# Editing a minibinder against an archaeal HEPN domain-containing protein

The target is a HEPN domain-containing protein from Archaea.

Target sequence: MVNTRAVTPSLHQNYLQKAQECFASAQDAFAKNHWNSCVINAVYSGISAEYALTVFHLSQRCIGERHNEVLQLIRQIKVLPGMDLNKKIQQLSSLLGLKNQAEYEEKLITSNEADLALKHAERFLDWAKELTR

Starting binder sequence: MKLDEEDFDLLEFSILQLSELENAKEFGEEQKEQFENWLFANKEFFKYISEDLYDKIMEKADKVKASGNDKEKAAKLFSEMKEILKDEKEKLKQ

Co-folded model of the target and the binder:
Amino acid sequence: MVNTRAVTPSLHQNYLQKAQECFASAQDAFAKNHWNSCVINAVYSGISAEYALTVFHLSQRCIGERHNEVLQLIRQIKVLPGMDLNKKIQQLSSLLGLKNQAEYEEKLITSNEADLALKHAERFLDWAKELTR
Amino acid sequence: MKLDEEDFDLLEFSILQLSELENAKEFGEEQKEQFENWLFANKEFFKYISEDLYDKIMEKADKVKASGNDKEKAAKLFSEMKEILKDEKEKLKQ
């Protein structure tokens, strides 16, 4: 069972704003070759966009940022069956997989990791905006 | 089948994640969770590409699950899965 808190669906707009701000920060960091900061912001853009989706569609969000709980909740959103949901889950999962490395592990984020994270965050955010209209 | 840029980025990131698992210092509970999350997120995408790719990856995944905490056996299996995905990526570029 996923631990969630109830959130009024219209407040999804606040999570979209947070996601967009984090994504803009990730773009700035990437332009400066700040790979670690880029990924940190891309990950939080993805998390905020996921909150927007589940608040809009399910009136709730995850309490934490645990990888499996976030992915399990987003799968409960009822969209038309198709590859788009699976690809977006894959993008979000990939971002979450970089979270520990970007935040506290001793290994530095590479430029390739940052580039992929930025692309995934952009595509995920665009998709979240489409599904919360 | 023709994949777009988004699909190739997804495939490339999946390969990158297996490299992290392959290079981990151990294969304990954290790495098992990381692998299960990877498989959960990626398996339907592999099936979307082809049933053959899906079957090949799932066969290796079953062997990873059977490897217990054997880091060297798991790393070899991760390397084999990376090669399967890299070969598929190259075929799809053509």

All structures and binding changes here are computed, not measured, and reflect how a model scores each variant's interface.

Mutant 1. The starting binder, the first template, receives Glu6Tyr/Leu10Tyr/Phe40Glu. In helix 1, Glu6 forms a salt bridge with target Lys88 and a hydrogen bond to Gln91, while Leu10 rests against target Lys87, Gln90 and Gln91. Phe40, in helix 2, touches target Leu71 and Arg75. The modelled interaction gets much weaker, and the binder cannot be placed reliably. Lost charge pairing and crowding by the tyrosines are plausible causes.

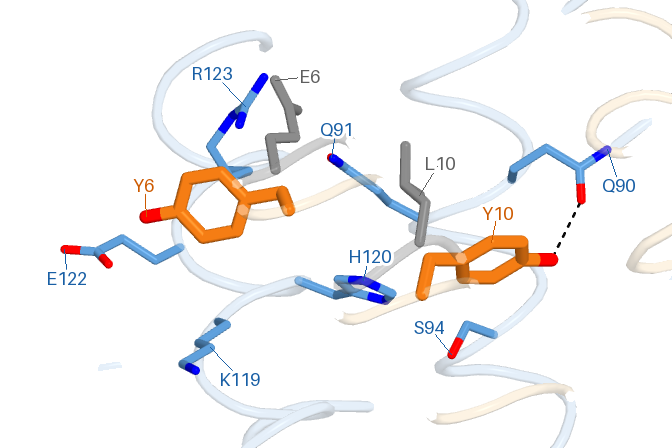
Leu10Tyr and Glu6Tyr near target Gln90, Gln91 and Arg123, with old side chains gray, new ones orange and target residues blue. Only one of the repeated predictions is pictured each time, with dashes for its possible hydrogen bonds; the text counts only contacts that most of the models share.

Mutant 2. In Phe13Tyr/Lys32Gln/Lys65Leu, only helix 1's Phe13 starts with steady contacts, lying against target Ser94, Leu98, Leu116 and His120. The mutant is far inferior by the score. Tyr13 keeps these neighbours and hydrogen bonds to the Ser94 backbone, but binder Gln17, Glu44 and Tyr48 lose contacts. Accommodating the hydroxyl may shift the binder.

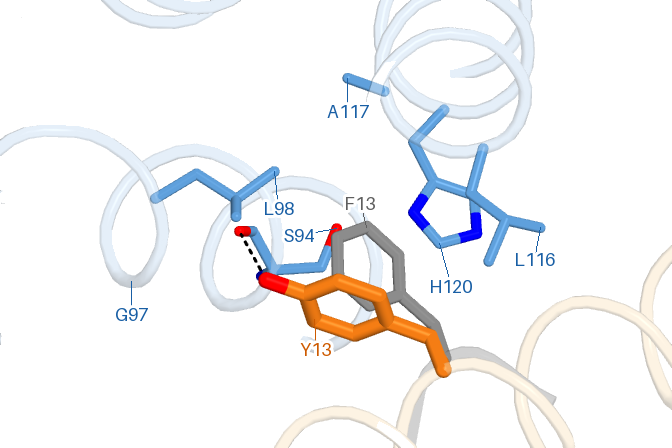
Phe13Tyr among target Ser94, Leu98, Leu116 and His120.

Mutant 3. Ala41Ser/Phe45Arg/Tyr48His alters helix 2, where Ala41 grazes the target, Phe45 meets target Gln90, and Tyr48 covers target Met83 and Lys87. The combination is predicted to be very damaging, leaving the binding position uncertain. An arginine close to the target's Lys87 could introduce repulsion.

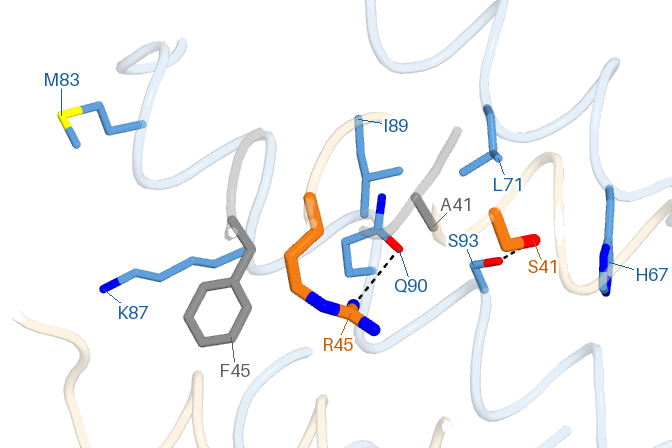
Ala41Ser and Phe45Arg near target Lys87, Gln90 and Ser93.

Mutant 4. Glu6Val/Leu10Tyr/Gln17Asn replaces helix 1's partner for target Lys88, its leucine against target Gln90 and Gln91, and a glutamine touching target Ser94. Predicted binding falls sharply, with no dependable docking arrangement. As in mutant 1, the acid at 6 is gone and position 10 is bulkier, so either could be responsible.

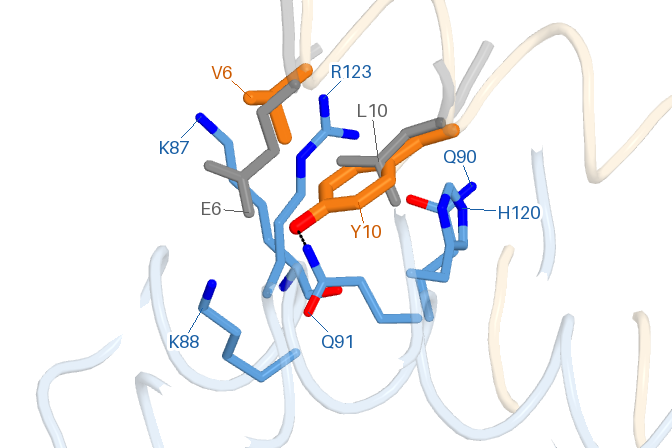
Leu10Tyr and Glu6Val near target Lys87, Lys88, Gln90 and Gln91.

Mutant 5. Phe13Ser/Phe40Met/Glu44Pro removes the rings contacting target Leu116 and Leu71, along with a glutamate beside target Asn86. These edits are predicted to be very harmful, and the model settles on no clear complex. Proline lacks the backbone hydrogen that a helix uses and may distort helix 2, though its effect is not isolated.

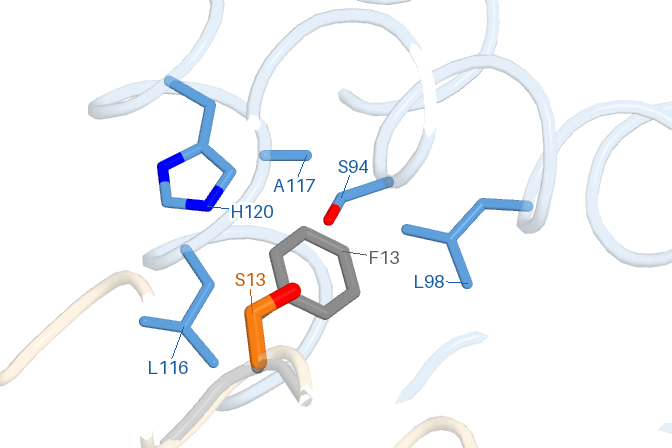
Phe13Ser, overlaid on the template's pose, near target Ser94, Leu116 and His120.

Mutant 6. Next comes Asp9Glu/Ala41Ser/Lys43Val. Helix 1's Asp9 pairs with target Lys119 and Arg123, Ala41 skims the target, and Lys43 has no steady partner. By the score, the result is far inferior. Ser41 hydrogen bonds to target Gln90 and Ser93, while Glu9 keeps the Arg123 salt bridge but loses the one to Lys119. The longer acid may fit less well despite its unchanged charge.

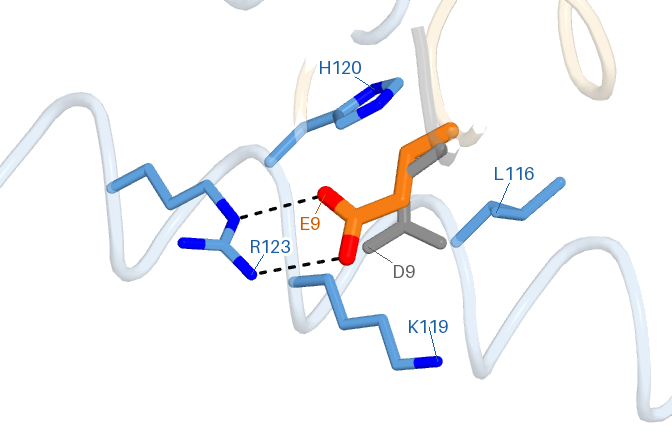
Asp9Glu beside target Leu116, Lys119 and Arg123.

Mutant 7. Glu6Val/Asp9Glu/Gln17Lys changes the acids facing target Lys88, Lys119 and Arg123, plus the glutamine at target Ser94. The modelled interaction becomes much weaker. Glu9 holds its salt bridges this time, and Lys17 reaches the backbone of target Gly97. Val6, however, can neither pair with Lys88 nor hydrogen bond to Gln91 through its side chain, a likely cost.

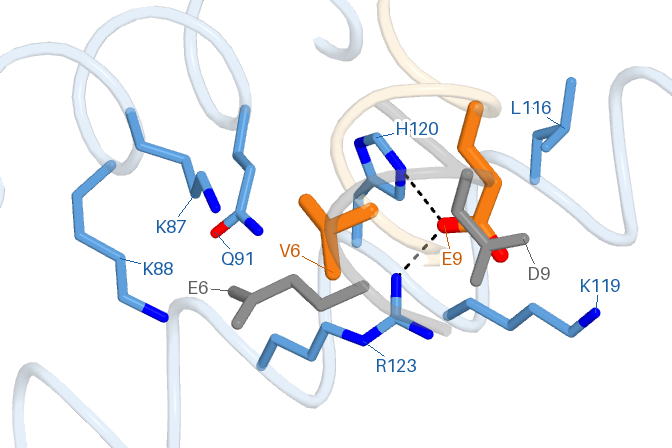
Asp9Glu and Glu6Val near target Lys88, Gln91, Lys119 and Arg123.

Mutant 8. The edits are Glu20Asn/Asn42Ser/Glu44His. Helix 1's Glu20 pairs with target Lys107 but also lies near the like-charged target Glu113. In helix 2, Asn42 hydrogen bonds to target Gln90 and Glu44 touches target Asn86. The modelled interaction gets stronger, and this mutant becomes the template. Asn20 hydrogen bonds to both Lys107 and Glu113, His44 stays against Asn86, and Ser42 only brushes Gln90. A neutral amide plausibly suits a site of mixed charge, although the edits share the credit.

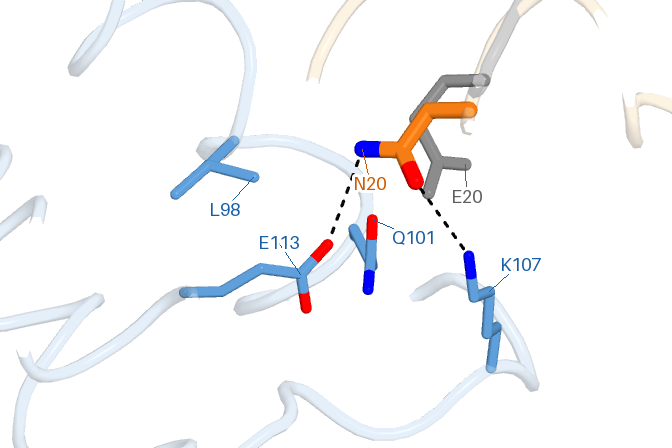
Glu20Asn near target Lys107 and Glu113.

Mutant 9. Phe13Tyr/Asn37Lys/His44Phe alters the ring against target Leu116 and His120, helix 2's hydrogen bond to target His67, and the contact with target Asn86. The set is predicted to be highly damaging, and the binder's placement becomes unreliable. Tyr13 again accompanies a loss, but losing Asn37's hydrogen bond could also matter.

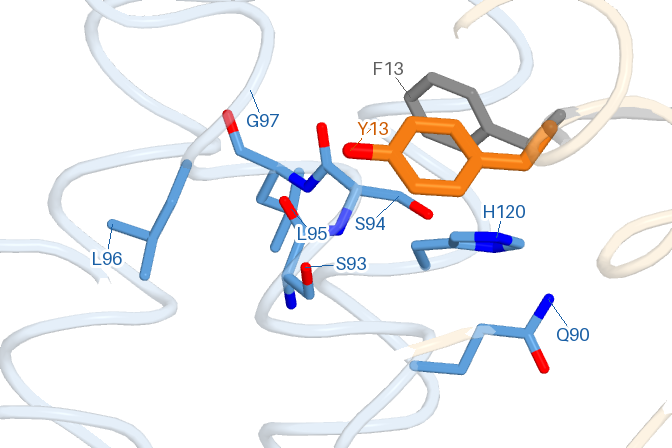
Phe13Tyr, overlaid on the template's pose, near target Ser94, Gly97 and His120.

Mutant 10. Glu5Ala/Asp9Met/Glu12Gln neutralizes part of helix 1. In the template, Glu5 skirts target Lys119 and Arg123, Asp9 pairs with Arg123, and Glu12 touches target Leu116. The mutant scores as far inferior and has no trustworthy bound position. This basic patch probably needs opposing negative charge.

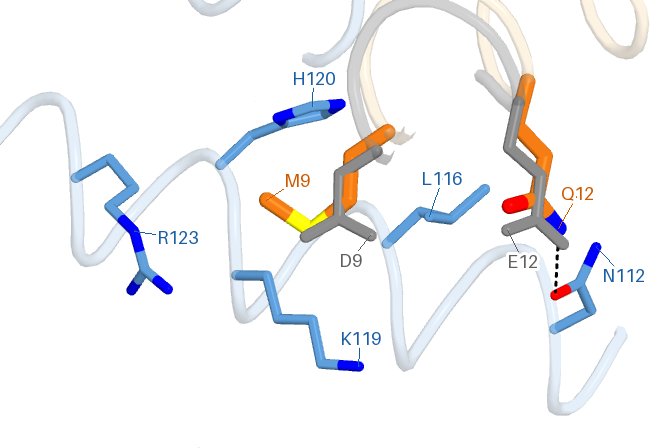
Asp9Met and Glu12Gln near target Leu116, Lys119 and Arg123.

Mutant 11. Ala41Arg/Ser42Asn/Tyr48Gly enlarges small helix 2 residues near target Gln90 and removes the ring covering target Met83 and Lys87. The modelled interaction gets weaker. Arg41 reaches target Ser93 and Ser94, and Asn42 hydrogen bonds to Gln90, but Gly48 loses steady contact. Glycine may cost both packing and helix stability.

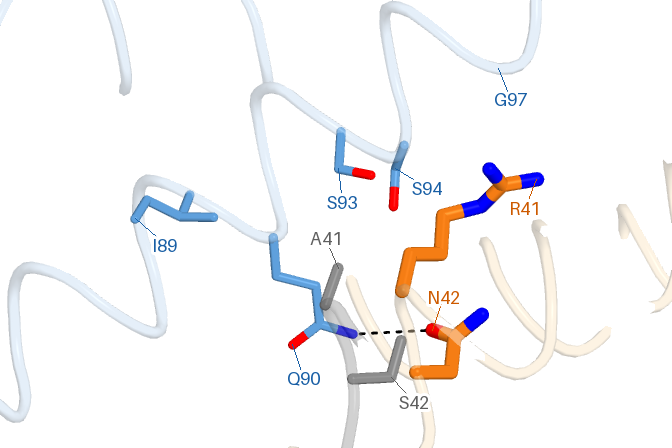
Ala41Arg and Ser42Asn near target Gln90, Ser93 and Ser94.

Mutant 12. Glu5Trp/Leu10Ser/Leu16Thr changes the loosely engaged Glu5, the leucine against target Lys87, Gln90 and Gln91, and another touching target Glu113. The prediction is that this is very harmful. Trp5 hardly reaches the target, Thr16 keeps its contact, and Ser10 trades its packing for hydrogen bonding to Gln90. Serine probably leaves too much of that surface uncovered.

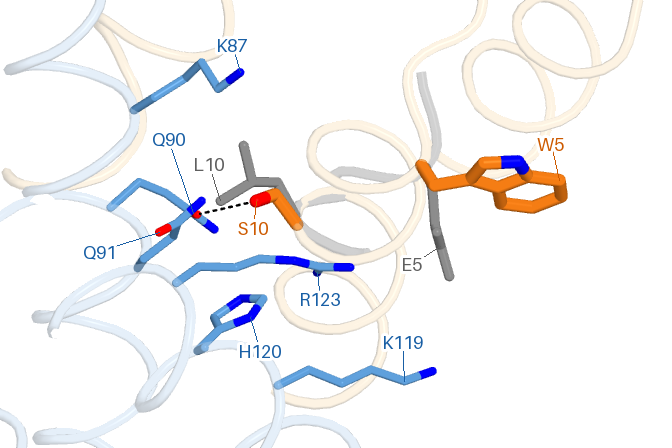
Leu10Ser and Glu5Trp near target Gln90, Gln91 and Arg123.

Mutant 13. Leu10Ile/Gln17Met/Tyr48Phe swaps that same Leu10, a glutamine hydrogen bonded to target Ser94, and the ring on target Met83 and Lys87. The edits are predicted to be tolerated, scoring about level with the template, which stays. Ile10 and Phe48 preserve their predecessors' contacts, while Met17 moves to target Gly97 and Leu98. Similar size and hydrophobicity appear sufficient at 10 and 48.

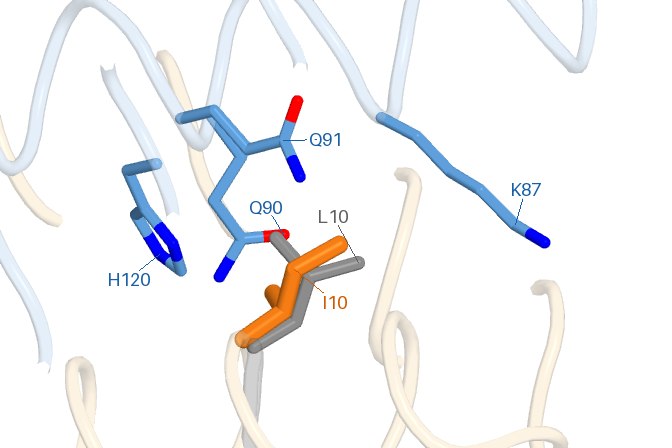
Leu10Ile beside target Lys87, Gln90, Gln91 and His120.

Mutant 14. Met1Pro/Phe13Ser/Asp62Asn combines edits away from the interface, at the N-terminus and in helix 3, with removal of the ring against target Ser94, Leu98, Leu116 and His120. It is superior by the score and becomes the template. Ser13 hydrogen bonds to His120, and binder Glu5 pairs with target Lys119. A small polar residue may let helix 1 seat better, although the other edits could contribute. Mutant 5's loss therefore cannot be blamed on Ser13 alone.

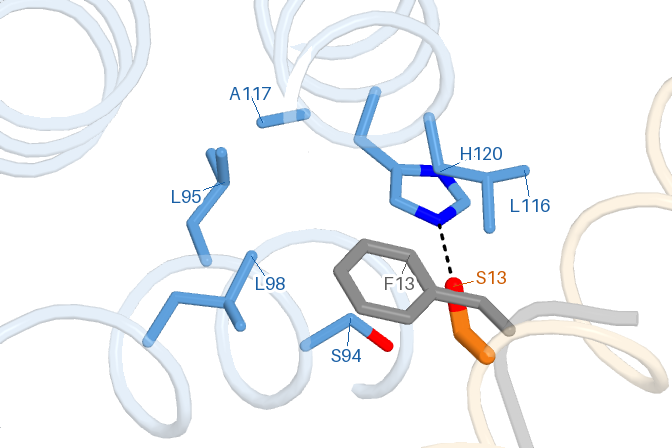
Phe13Ser among target Ser94, Leu98, Leu116 and His120.

Mutant 15. In Leu16Val/Phe40Met/Ser42Asn, the outgoing Leu16 lightly brushes target Glu113 and Leu116, Phe40 meets target Leu71 and Arg75, and Ser42 touches target Gln90. The modelled interaction gets far weaker, with no convincing docked arrangement. Met40 and the return to Asn42 have each accompanied an earlier loss, but the contacts offer no clear explanation.

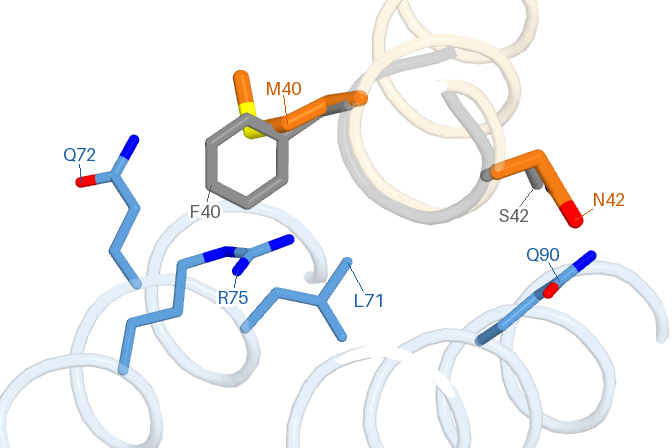
Phe40Met and Ser42Asn, overlaid on the template's pose, near target Leu71, Arg75 and Gln90.

Mutant 16. Leu16Val/Phe40Ser/Phe45Leu shrinks the same Leu16 and Phe40, together with the helix 2 ring against target Lys87 and Gln90. The combination is predicted to be advantageous and is carried forward as the template. Val16 touches target Glu113, Leu45 keeps Gln90, and Ser40 has no steady partner. Binder Asp4 and Asp9 gain salt bridges to target Lys87 and Lys119, respectively, though Glu5 loses its own. Less bulk may let helix 1's acids settle more favorably.

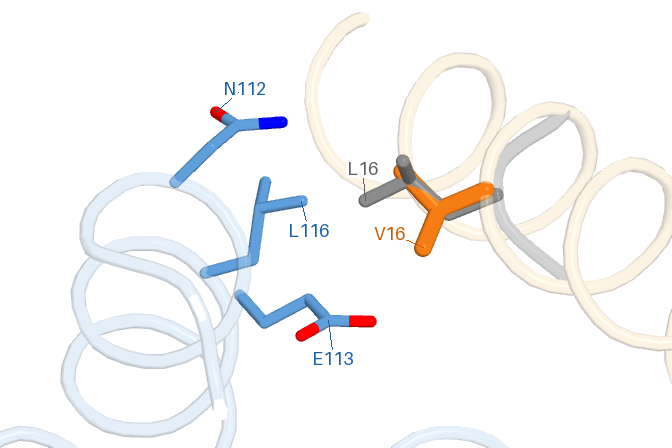
Leu16Val near target Asn112, Glu113 and Leu116.

Mutant 17. Ser13Phe/Asn20Glu/Asp87Glu restores the starting residues where Ser13 hydrogen bonds to target His120 and Asn20 to target Lys107 and Glu113. Binder Asp87, in helix 4, has no steady contact. The mutant is inferior by the score. Phe13 regains its packing, but Glu20 again sits near Glu113, and the salt bridges gained in mutant 16 disappear. This supports Ser13 and Asn20 as a pair without separating their effects.

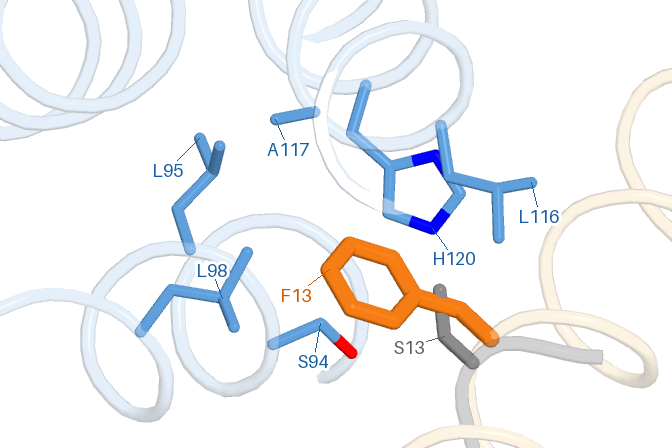
Ser13Phe among target Ser94, Leu98, Leu116 and His120.

Mutant 18. Glu6Arg/Ser13Tyr/Val16Gln replaces helix 1's partners for target Lys88, His120 and Glu113. It is predicted to be severely damaging, and the model cannot position the binder with confidence. Arg6 would face target Lys87, Lys88 and Arg123, making repulsion likely, and Tyr13 may add crowding.

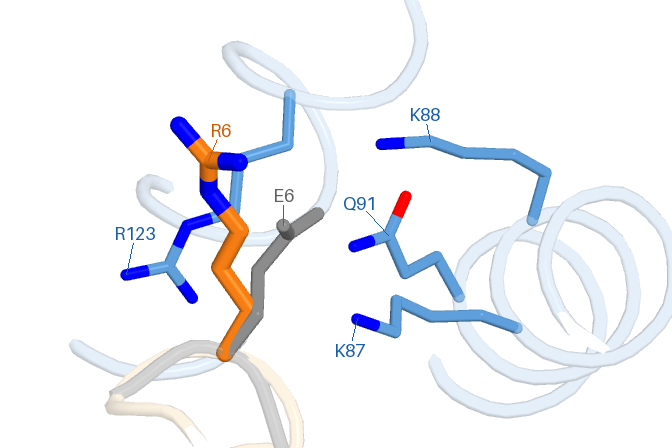
Glu6Arg, overlaid on the template's pose, near target Lys87, Lys88, Gln91 and Arg123.

The best design overall is mutant 16, which is far superior to the start by the score and has a confidently predicted interface. It carries Met1Pro/Phe13Ser/Leu16Val/Glu20Asn/Phe40Ser/Asn42Ser/Glu44His/Phe45Leu/Asp62Asn.

Final binder sequence: PKLDEEDFDLLESSIVQLSNLENAKEFGEEQKEQFENWLSASKHLFKYISEDLYDKIMEKANKVKASGNDKEKAAKLFSEMKEILKDEKEKLKQ

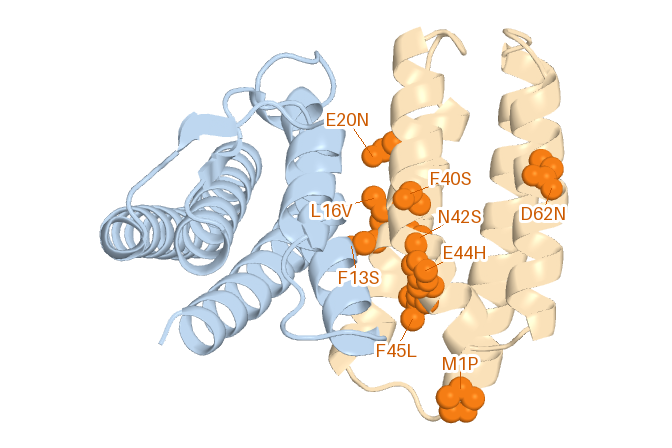
The final complex, with the target pale blue, the binder pale orange and side chains that differ from the start as orange spheres.

Against this target, the predictions favor an acidic start to helix 1. Binder Asp4 and Asp7 pair with target Lys87, Glu6 with Lys88, and Asp9 with Lys119 and Arg123. Binder position 10 suits leucine or isoleucine against target Gln90 and Gln91. Farther along, the preferred binder has a small polar Ser13 for target His120, a compact Val16, and a neutral Asn20 between target Lys107 and Glu113. On helix 2, it uses Ser42 and Leu45 at target Gln90, His44 at Asn86, and an aromatic residue at 48 over Met83, while a ring at 40 is dispensable.

The predictions argue against replacing Glu6 or Asp9, even with glutamate at 9, and against tyrosine or serine at 10, tyrosine at 13, methionine at 40, and proline or glycine in helix 2. Because every mutant combines edits, these preferences remain inferences. They point toward matched charge and well-fitting side chains, since new hydrogen bonds alone often fail to improve predicted binding.